User: What surface does this antibody Fv cover on its target, a four helix bundle protein from Mucilaginibacter?
Target: MLKHNFRQFRIWTDSVDLSREVYLLTQKFSTEHRFGISSQLYRAAVSIPSNIAEGSARKSEKDFAHFLSISLGSAFELETQLIIAKQCNLATDADYDNLLNKVEVLQKQIKSFLYTISQ
Starting Fv: VH: EVQLVQSGAEVKKPGASVKVSCKASGYTYLDYIIHWVRQAPGQGLEWIGGILLSFGKTKYRQKFQGRVTMTADTSTSTVYMELSSLRSEDTAVYYCARRAFTIENGIPLDTIDVWGQGTLVTVSS VL: DVQVTQSPSSLSASVGDRVTITCRSSQSIENDDGFNRLSWYLHKPGKAPQLLIYEASNRRSGVPDRFSGSGSGTDFTLTISSLQPEDFATYYCMQYLEWPFTFGQGTKVEIK

Computed backbone of the complex, before any changes:
Amino acid sequence: MLKHNFRQFRIWTDSVDLSREVYLLTQKFSTEHRFGISSQLYRAAVSIPSNIAEGSARKSEKDFAHFLSISLGSAFELETQLIIAKQCNLATDADYDNLLNKVEVLQKQIKSFLYTISQ
Amino acid sequence: EVQLVQSGAEVKKPGASVKVSCKASGYTYLDYIIHWVRQAPGQGLEWIGGILLSFGKTKYRQKFQGRVTMTADTSTSTVYMELSSLRSEDTAVYYCARRAFTIENGIPLDTIDVWGQGTLVTVSS
Amino acid sequence: DVQVTQSPSSLSASVGDRVTITCRSSQSIENDDGFNRLSWYLHKPGKAPQLLIYEASNRRSGVPDRFSGSGSGTDFTLTISSLQPEDFATYYCMQYLEWPFTFGQGTKVEIK
């Protein structure tokens, strides 16, 4: 039985770091957005590594794949919300573009890993 | 920097077994896969199978099914490949190789990217 | 299983020449996201194989610019734009769309 092994997944490490960057982005938004888009962005970001960690605690690869699918869905949700926030000009374009690229790459990592373990 | 360091050369008789180790130096992630590939003298590269470190799930090429076993010890970052019922045609250099799930220059690198130095296994009477 | 066939099986060329190696798969190795699951490797006697190109056209960090990959679906090409003395080796393509991974039979490049 592996304790704390979820911290040794690259997709977990990268998604935790992404969550920190999303948090820092939302700090640039005015406080009127605290319970709106800022809260939604942060929740979607944190859900990615949270579902990876939960899936890693399951005994079967099928259960893990299910949670990886949920993580991927959260990453799509995060991308959508970042695009909306960018269109609302809540921070600079450079702030969004860097994060959008990282979310897209993370989606590809999760999808590649999910495809591999589902074979 | 990740390096895969394999155990030393082996000389075996037909019918014996060989167990080759492959230790990752540096940082190793559980979502990576270790593959084994061999090259017999005068031949090309031949994929044997792979092991997913997180669950120890294995998949082997059909011709090796029943003769090969791959295992992992994640606490030591070491994987093993055991090949039994050795024949002279199993004489080859055996490589472990890592399939990464990483990012390089913003592009996912999702293929075999790092190889061990190889282990010569000689099967002779 | 997906079969992969290389051409030519060997060639001789001079330093500075442009070299082209082709790889054909028995079925499309493009995944659902449009990525072509083909890698190219350089292999010298007594050494481990070395990744040159992944996803058909993406050069591995640290690989010289003279190496390029192209192609999609079933037909792929590795090009060495100006052959150097250190480039004599055997080159392999590998498909990694699905298990078992399969290699081309190799192309031996000899420098005159």

Model: It covers the last helix around Val105 to Ile117, an early stretch from Gln8 to Ile11, and Glu61 and Phe64. Target residues have no prefix, H: and L: mark the heavy and light chains, and each chain is numbered sequentially. All structures and binding effects here are predictions, not measurements. Each mutant is built on and compared with the template, the best design so far.

User: I only have budget for mutants that improve binding. Does H:Tyr29 to Leu with H:Thr102 to Ile qualify?

Model: It doesn't; predicted binding falls sharply. H:Tyr29 rests against Phe9 and Arg10, and H:Thr102 hydrogen-bonds to Arg10, which an isoleucine side chain cannot do. The mutant has no reliable placement, and either mutation could be responsible.

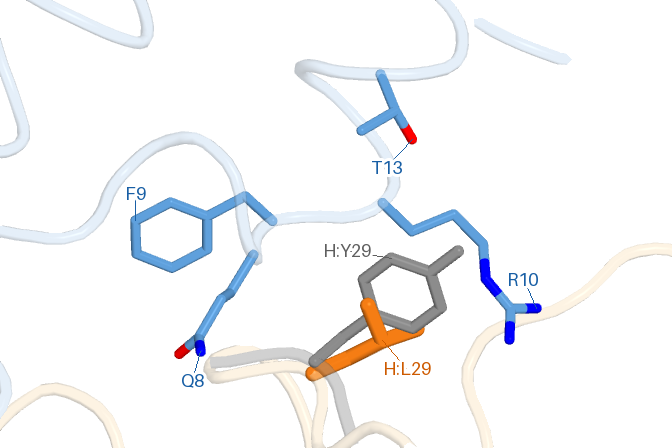
H:Tyr29 to Leu beside Phe9 and Arg10, with the old side chain gray, the new one orange and target residues blue. These views use one predicted model apiece and draw its polar contacts as dashes; the text follows the consensus of the predictions, so the two can differ.

User: Tell me whether H:Ser54 to Val with H:Phe101 to Tyr gains or loses affinity.

Model: Neither; predicted affinity is about unchanged, so the template stays. H:Val54 still touches Phe9. H:Tyr101 trades a backbone hydrogen bond with Gln109 for a bond to Thr116 and contact with Phe113, while H:Leu30 and H:Asp31 lose some contacts. These changes may cancel.

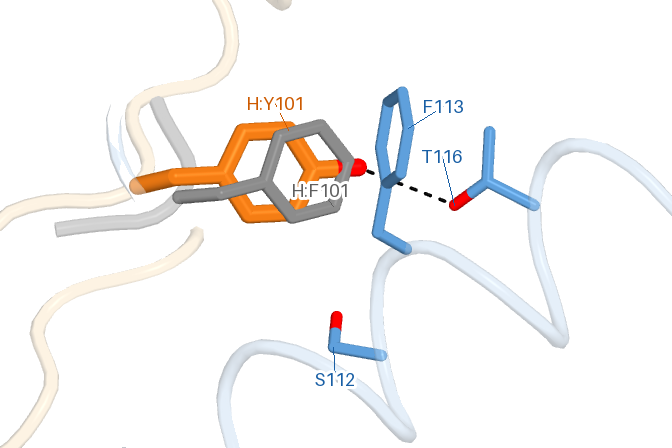
H:Phe101 to Tyr near Ser112, Phe113 and Thr116.

User: Can you tell me whether H:Asp31 to Ser with H:Asp110 to Trp improves or worsens binding?

Model: Worsens it greatly, by prediction. H:Asp31 hydrogen-bonds to the backbone of Arg10 and Ile11, and H:Asp110 to Ser112. Disturbing both sites may remove polar anchors, but the mutant's position is too uncertain to tell.

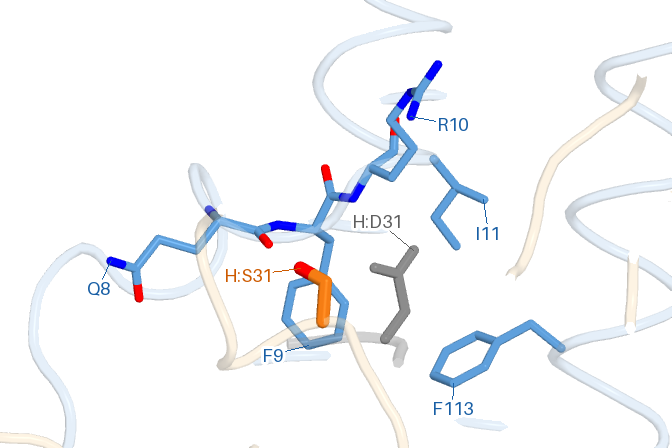
H:Asp31 to Ser, laid onto the template's pose, near Phe9, Arg10 and Ile11.

User: Does H:Phe55 to Leu with H:Pro108 to Leu qualify for my budget?

Model: It qualifies; predicted binding goes up, making this the template. H:Leu108 keeps proline's contact with Lys108 and also reaches Gln109. H:Leu55 retains Glu61 but leaves Phe64, and H:Thr102 loses its bond to Arg10. The longer reach along the helix may help, though neither mutation is tested alone.

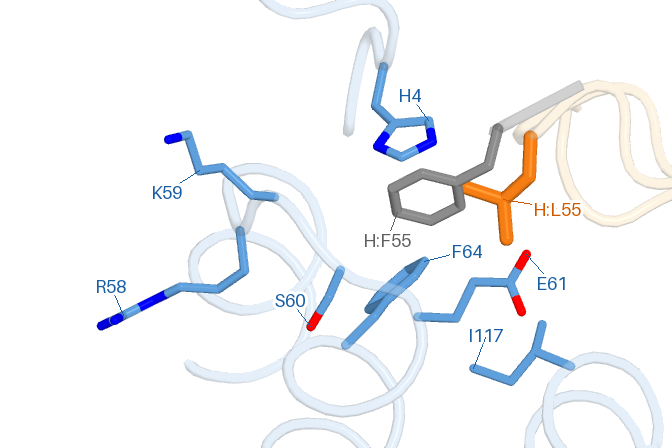
H:Phe55 to Leu near Glu61, Phe64 and Ile117.

User: Does L:Phe35 to Asp gain or lose affinity?

Model: It gains predicted affinity and is carried forward. The ring simply lies against Lys108, whereas aspartate forms a salt bridge with it, probably a better match for that positive charge.

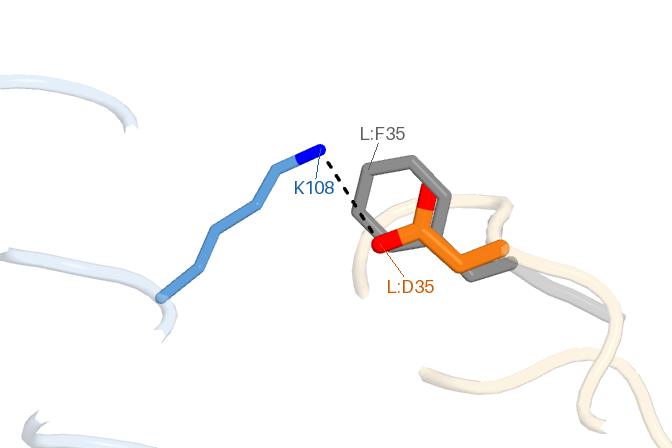
L:Phe35 to Asp beside Lys108.

User: Does H:Asp31 to Ile improve or worsen binding?

Model: Worsens it, in the prediction. Isoleucine touches Phe9, Ile11 and Phe113 but loses the hydrogen bonds to the target backbone, and H:Leu30 loses its backbone bond with Gln8. Aspartate probably caps exposed amides at the start of a helix, which a hydrocarbon cannot do.

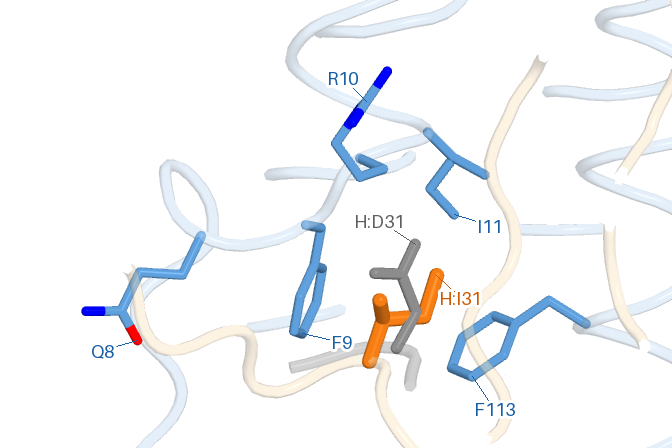
H:Asp31 to Ile among Phe9, Arg10, Ile11 and Phe113.

User: Is H:Gly106 to His worth my budget?

Model: It isn't; predicted binding is flat. Glycine only grazes Asn101 and Val105, while histidine hydrogen-bonds to Asn101. That bond may merely replace one with water.

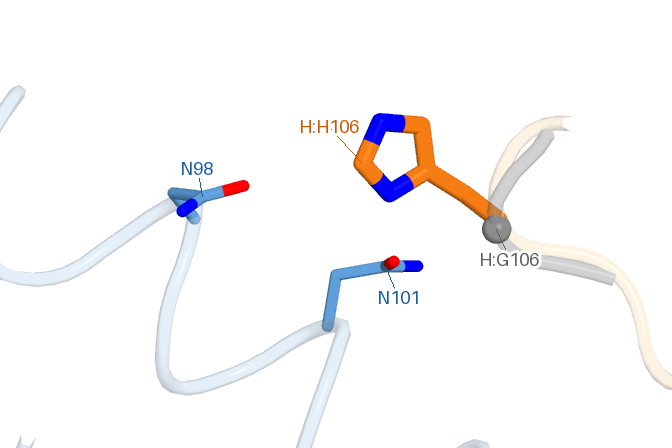
H:Gly106 to His near Asn98 and Asn101.

User: Tell me whether H:Leu30 to Thr gains or loses affinity.

Model: It gains predicted affinity and becomes the template. Threonine keeps the backbone bond and packing with Gln8 but gives up Phe9, while H:Tyr29 gains contact with both. The smaller side chain may let its neighbor settle in, although some contacts around H:Ser54 to H:Lys57 disappear.

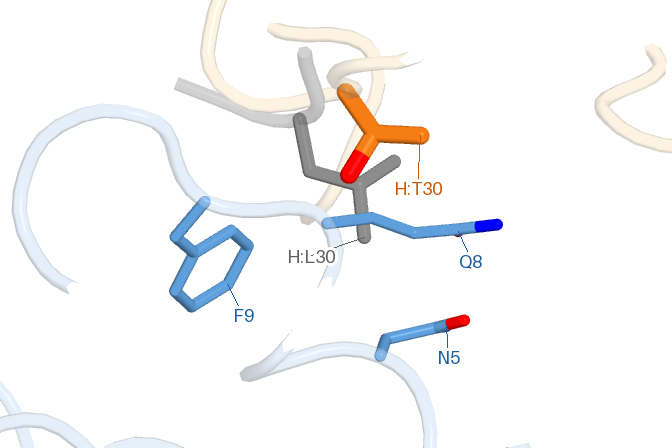
H:Leu30 to Thr near Asn5, Gln8 and Phe9.

User: Does H:Ile103 to Ala with H:Leu108 to Trp improve or worsen binding?

Model: It is expected to worsen it considerably. Alanine keeps Val105 but no longer reaches Gln109. Tryptophan adds Val105 to leucine's contacts, yet H:Phe101 leaves Phe113 and Thr116, and H:Arg99 loses its bond to Thr116. Redistributing bulk may unseat this loop from the helix.

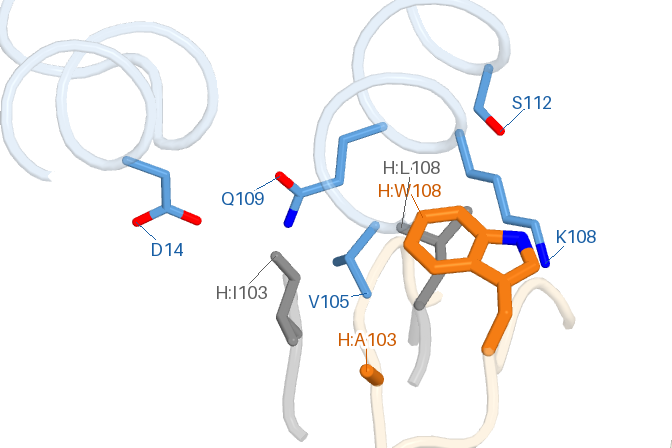
H:Leu108 to Trp and H:Ile103 to Ala near Val105, Lys108 and Gln109.

User: Does H:Leu53 to Val with H:Arg99 to Gln qualify as an improvement?

Model: It qualifies; predicted binding rises, and both enter the template. Neither residue at H:53 makes lasting target contact, and glutamine gives up arginine's bond to Thr116, only brushing Ser112. The benefit may be indirect: H:Leu52 now meets Thr116, H:Lys57 meets Gln119, and the L:Trp99 backbone bonds to Tyr115. Neither mutation can take sole credit.

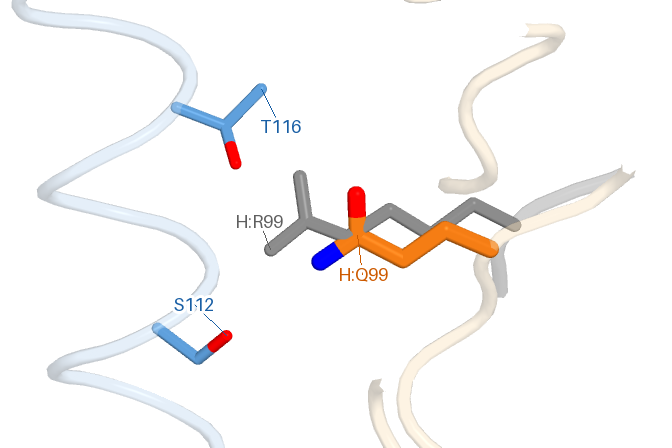
H:Arg99 to Gln near Ser112 and Thr116.

User: Does H:Tyr29 to Phe with H:Leu55 to Pro gain or lose affinity?

Model: It loses a great deal of predicted affinity. Tyrosine covers Gln8, Phe9 and Arg10, whereas phenylalanine finds no stable contact. Proline loses leucine's hold on Phe64 and Ile117, and the bonds from H:Thr30 to Gln8 and H:Asp31 to Ile11 vanish. The missing hydroxyl, proline's constrained backbone or both could shift the pose.

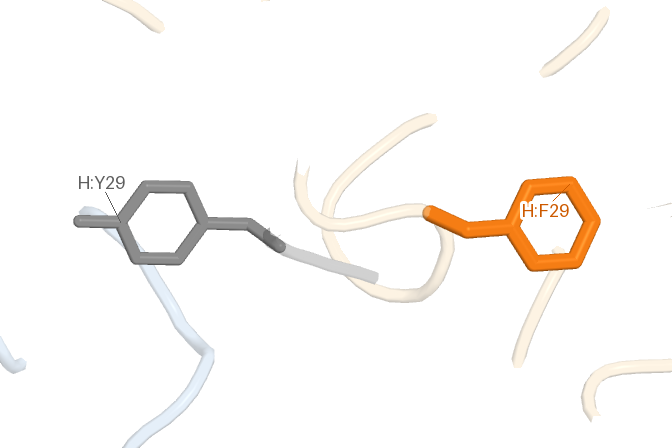
H:Tyr29 to Phe, with the template laid onto the new pose and no target residue near enough to draw.

User: Can you tell me whether H:Tyr29 to Asp with L:Asp35 to Phe improves or worsens binding?

Model: Worsens it, as modelled. H:Asp29 forms a salt bridge with Arg10 but loses Phe9. L:Phe35 exchanges the Lys108 salt bridge for packing, though L:Glu55 now pairs with that lysine. This reverses an earlier gain, so the effect of H:Asp29 itself is unclear.

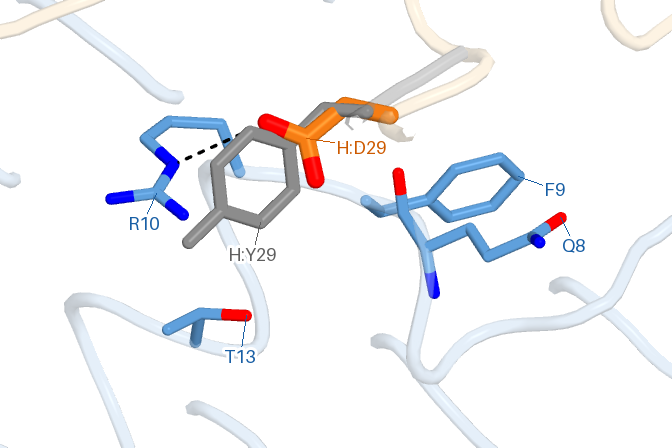
H:Tyr29 to Asp near Gln8, Phe9 and Arg10.

User: Does H:Asp31 to Lys with L:Asp35 to Tyr merit the budget?

Model: It doesn't; predicted binding drops steeply. Lysine retains only Phe9, losing the bonds to the Arg10 and Ile11 backbone. Tyrosine touches and hydrogen-bonds to Lys108 but forms no salt bridge. Both mutations remove negative charge beside positive target residues, a plausible cost.

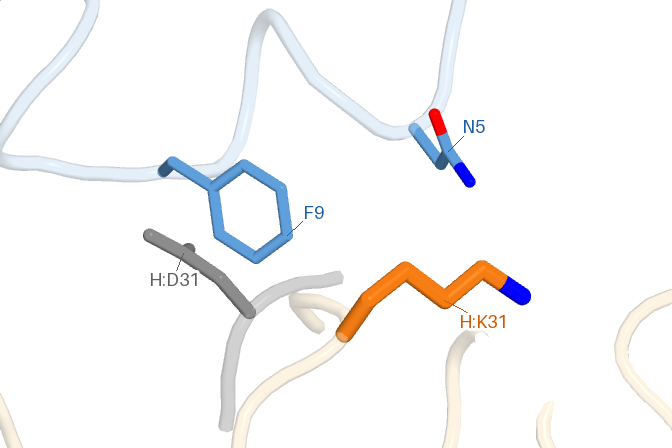
H:Asp31 to Lys near Asn5 and Phe9, with the template laid onto the new pose.

User: Tell me whether H:Asp31 to Phe gains or loses affinity.

Model: It loses predicted affinity. The ring keeps Phe9 and Phe113 and reaches Asn5 and Phe64, but as with isoleucine, packing apparently cannot replace hydrogen bonds to the target backbone.

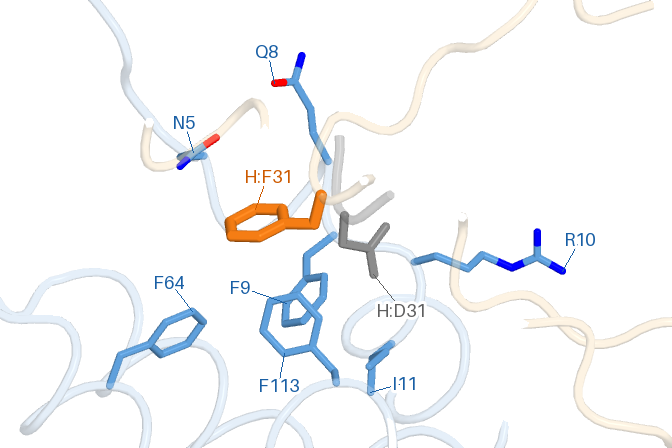
H:Asp31 to Phe among Asn5, Phe9, Phe64 and Phe113.

User: Does H:Ile103 to Trp with H:Gly106 to Pro improve or worsen binding?

Model: Neither; the prediction looks neutral, and the template stays. Tryptophan keeps Val105 and swaps Gln109 for Lys102, perhaps an even trade. Proline, like glycine, only skims Asn101 and Val105.

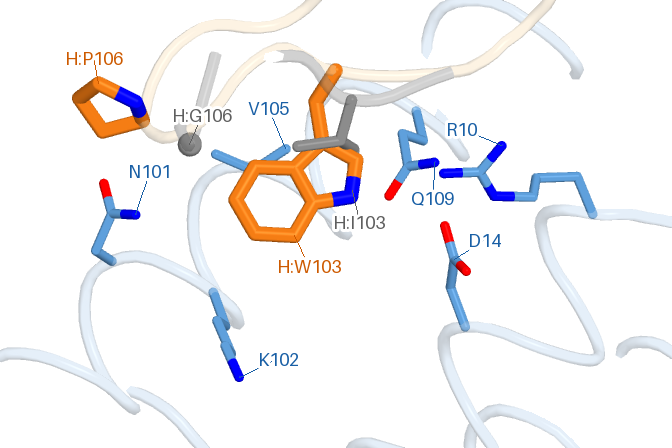
H:Ile103 to Trp and H:Gly106 to Pro near Asn101, Lys102, Val105 and Gln109.

User: Does L:Glu98 to Leu qualify for the budget?

Model: It doesn't; expected binding is flat. Leucine rests against Tyr115, which glutamate scarcely reaches, but that contact seems to add little.

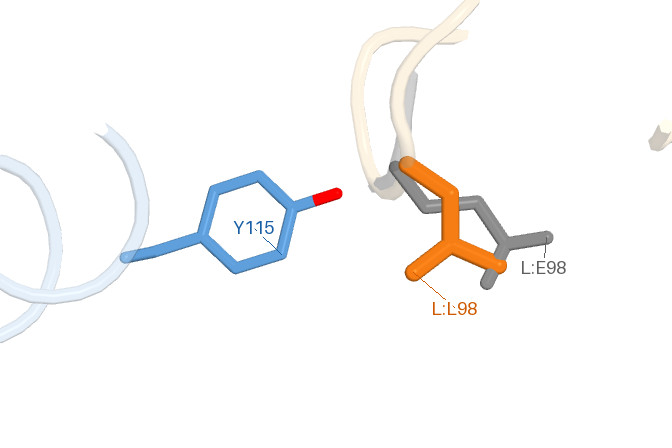
L:Glu98 to Leu beside Tyr115.

User: Which design is best overall?

Model: The current template, carrying H:Leu30 to Thr, H:Leu53 to Val, H:Phe55 to Leu, H:Arg99 to Gln, H:Pro108 to Leu and L:Phe35 to Asp. It is predicted to bind far better than the start, with a confidently modelled interface.
Its sequence: VH: EVQLVQSGAEVKKPGASVKVSCKASGYTYTDYIIHWVRQAPGQGLEWIGGILVSLGKTKYRQKFQGRVTMTADTSTSTVYMELSSLRSEDTAVYYCARQAFTIENGILLDTIDVWGQGTLVTVSS VL: DVQVTQSPSSLSASVGDRVTITCRSSQSIENDDGDNRLSWYLHKPGKAPQLLIYEASNRRSGVPDRFSGSGSGTDFTLTISSLQPEDFATYYCMQYLEWPFTFGQGTKVEIK

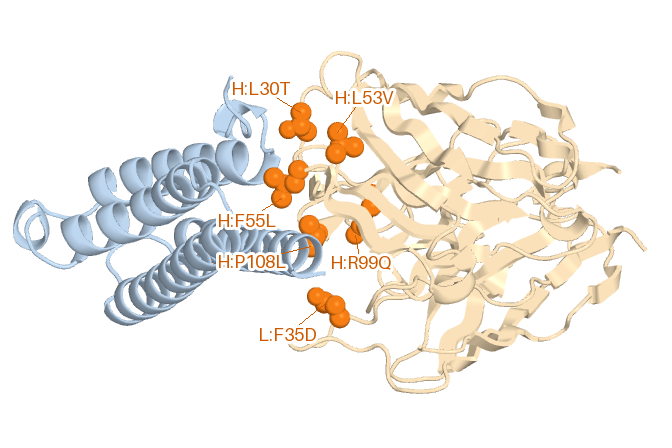
The final complex, with the target pale blue, the binder pale orange and side chains that differ from the start as orange spheres.

User: What does this target want from a binder?

Model: The predictions favor precisely placed carboxylates: H:Asp31 against the Arg10 and Ile11 backbone, and L:Asp35 opposite Lys108. Around Gln8 and Phe9, they favor a small H:Thr30 beside H:Tyr29. Along the last helix, the best design uses hydrophobic H:Leu52, H:Phe101, H:Ile103, H:Leu108 and L:Trp99, with H:Asp110 bonding to Ser112 and L:Asp33 pairing with Lys111. H:Leu55 covers Phe64 and Ile117, and H:Lys57 pairs with Glu61.

They argue against replacing H:Asp31 or putting an aromatic ring at L:35. Paired mutations also suggest caution about replacing H:Tyr29, placing proline at H:55, or shrinking H:Ile103 while enlarging H:Leu108. Added contacts with Asn101 or Tyr115 alone bring no clear predicted gain.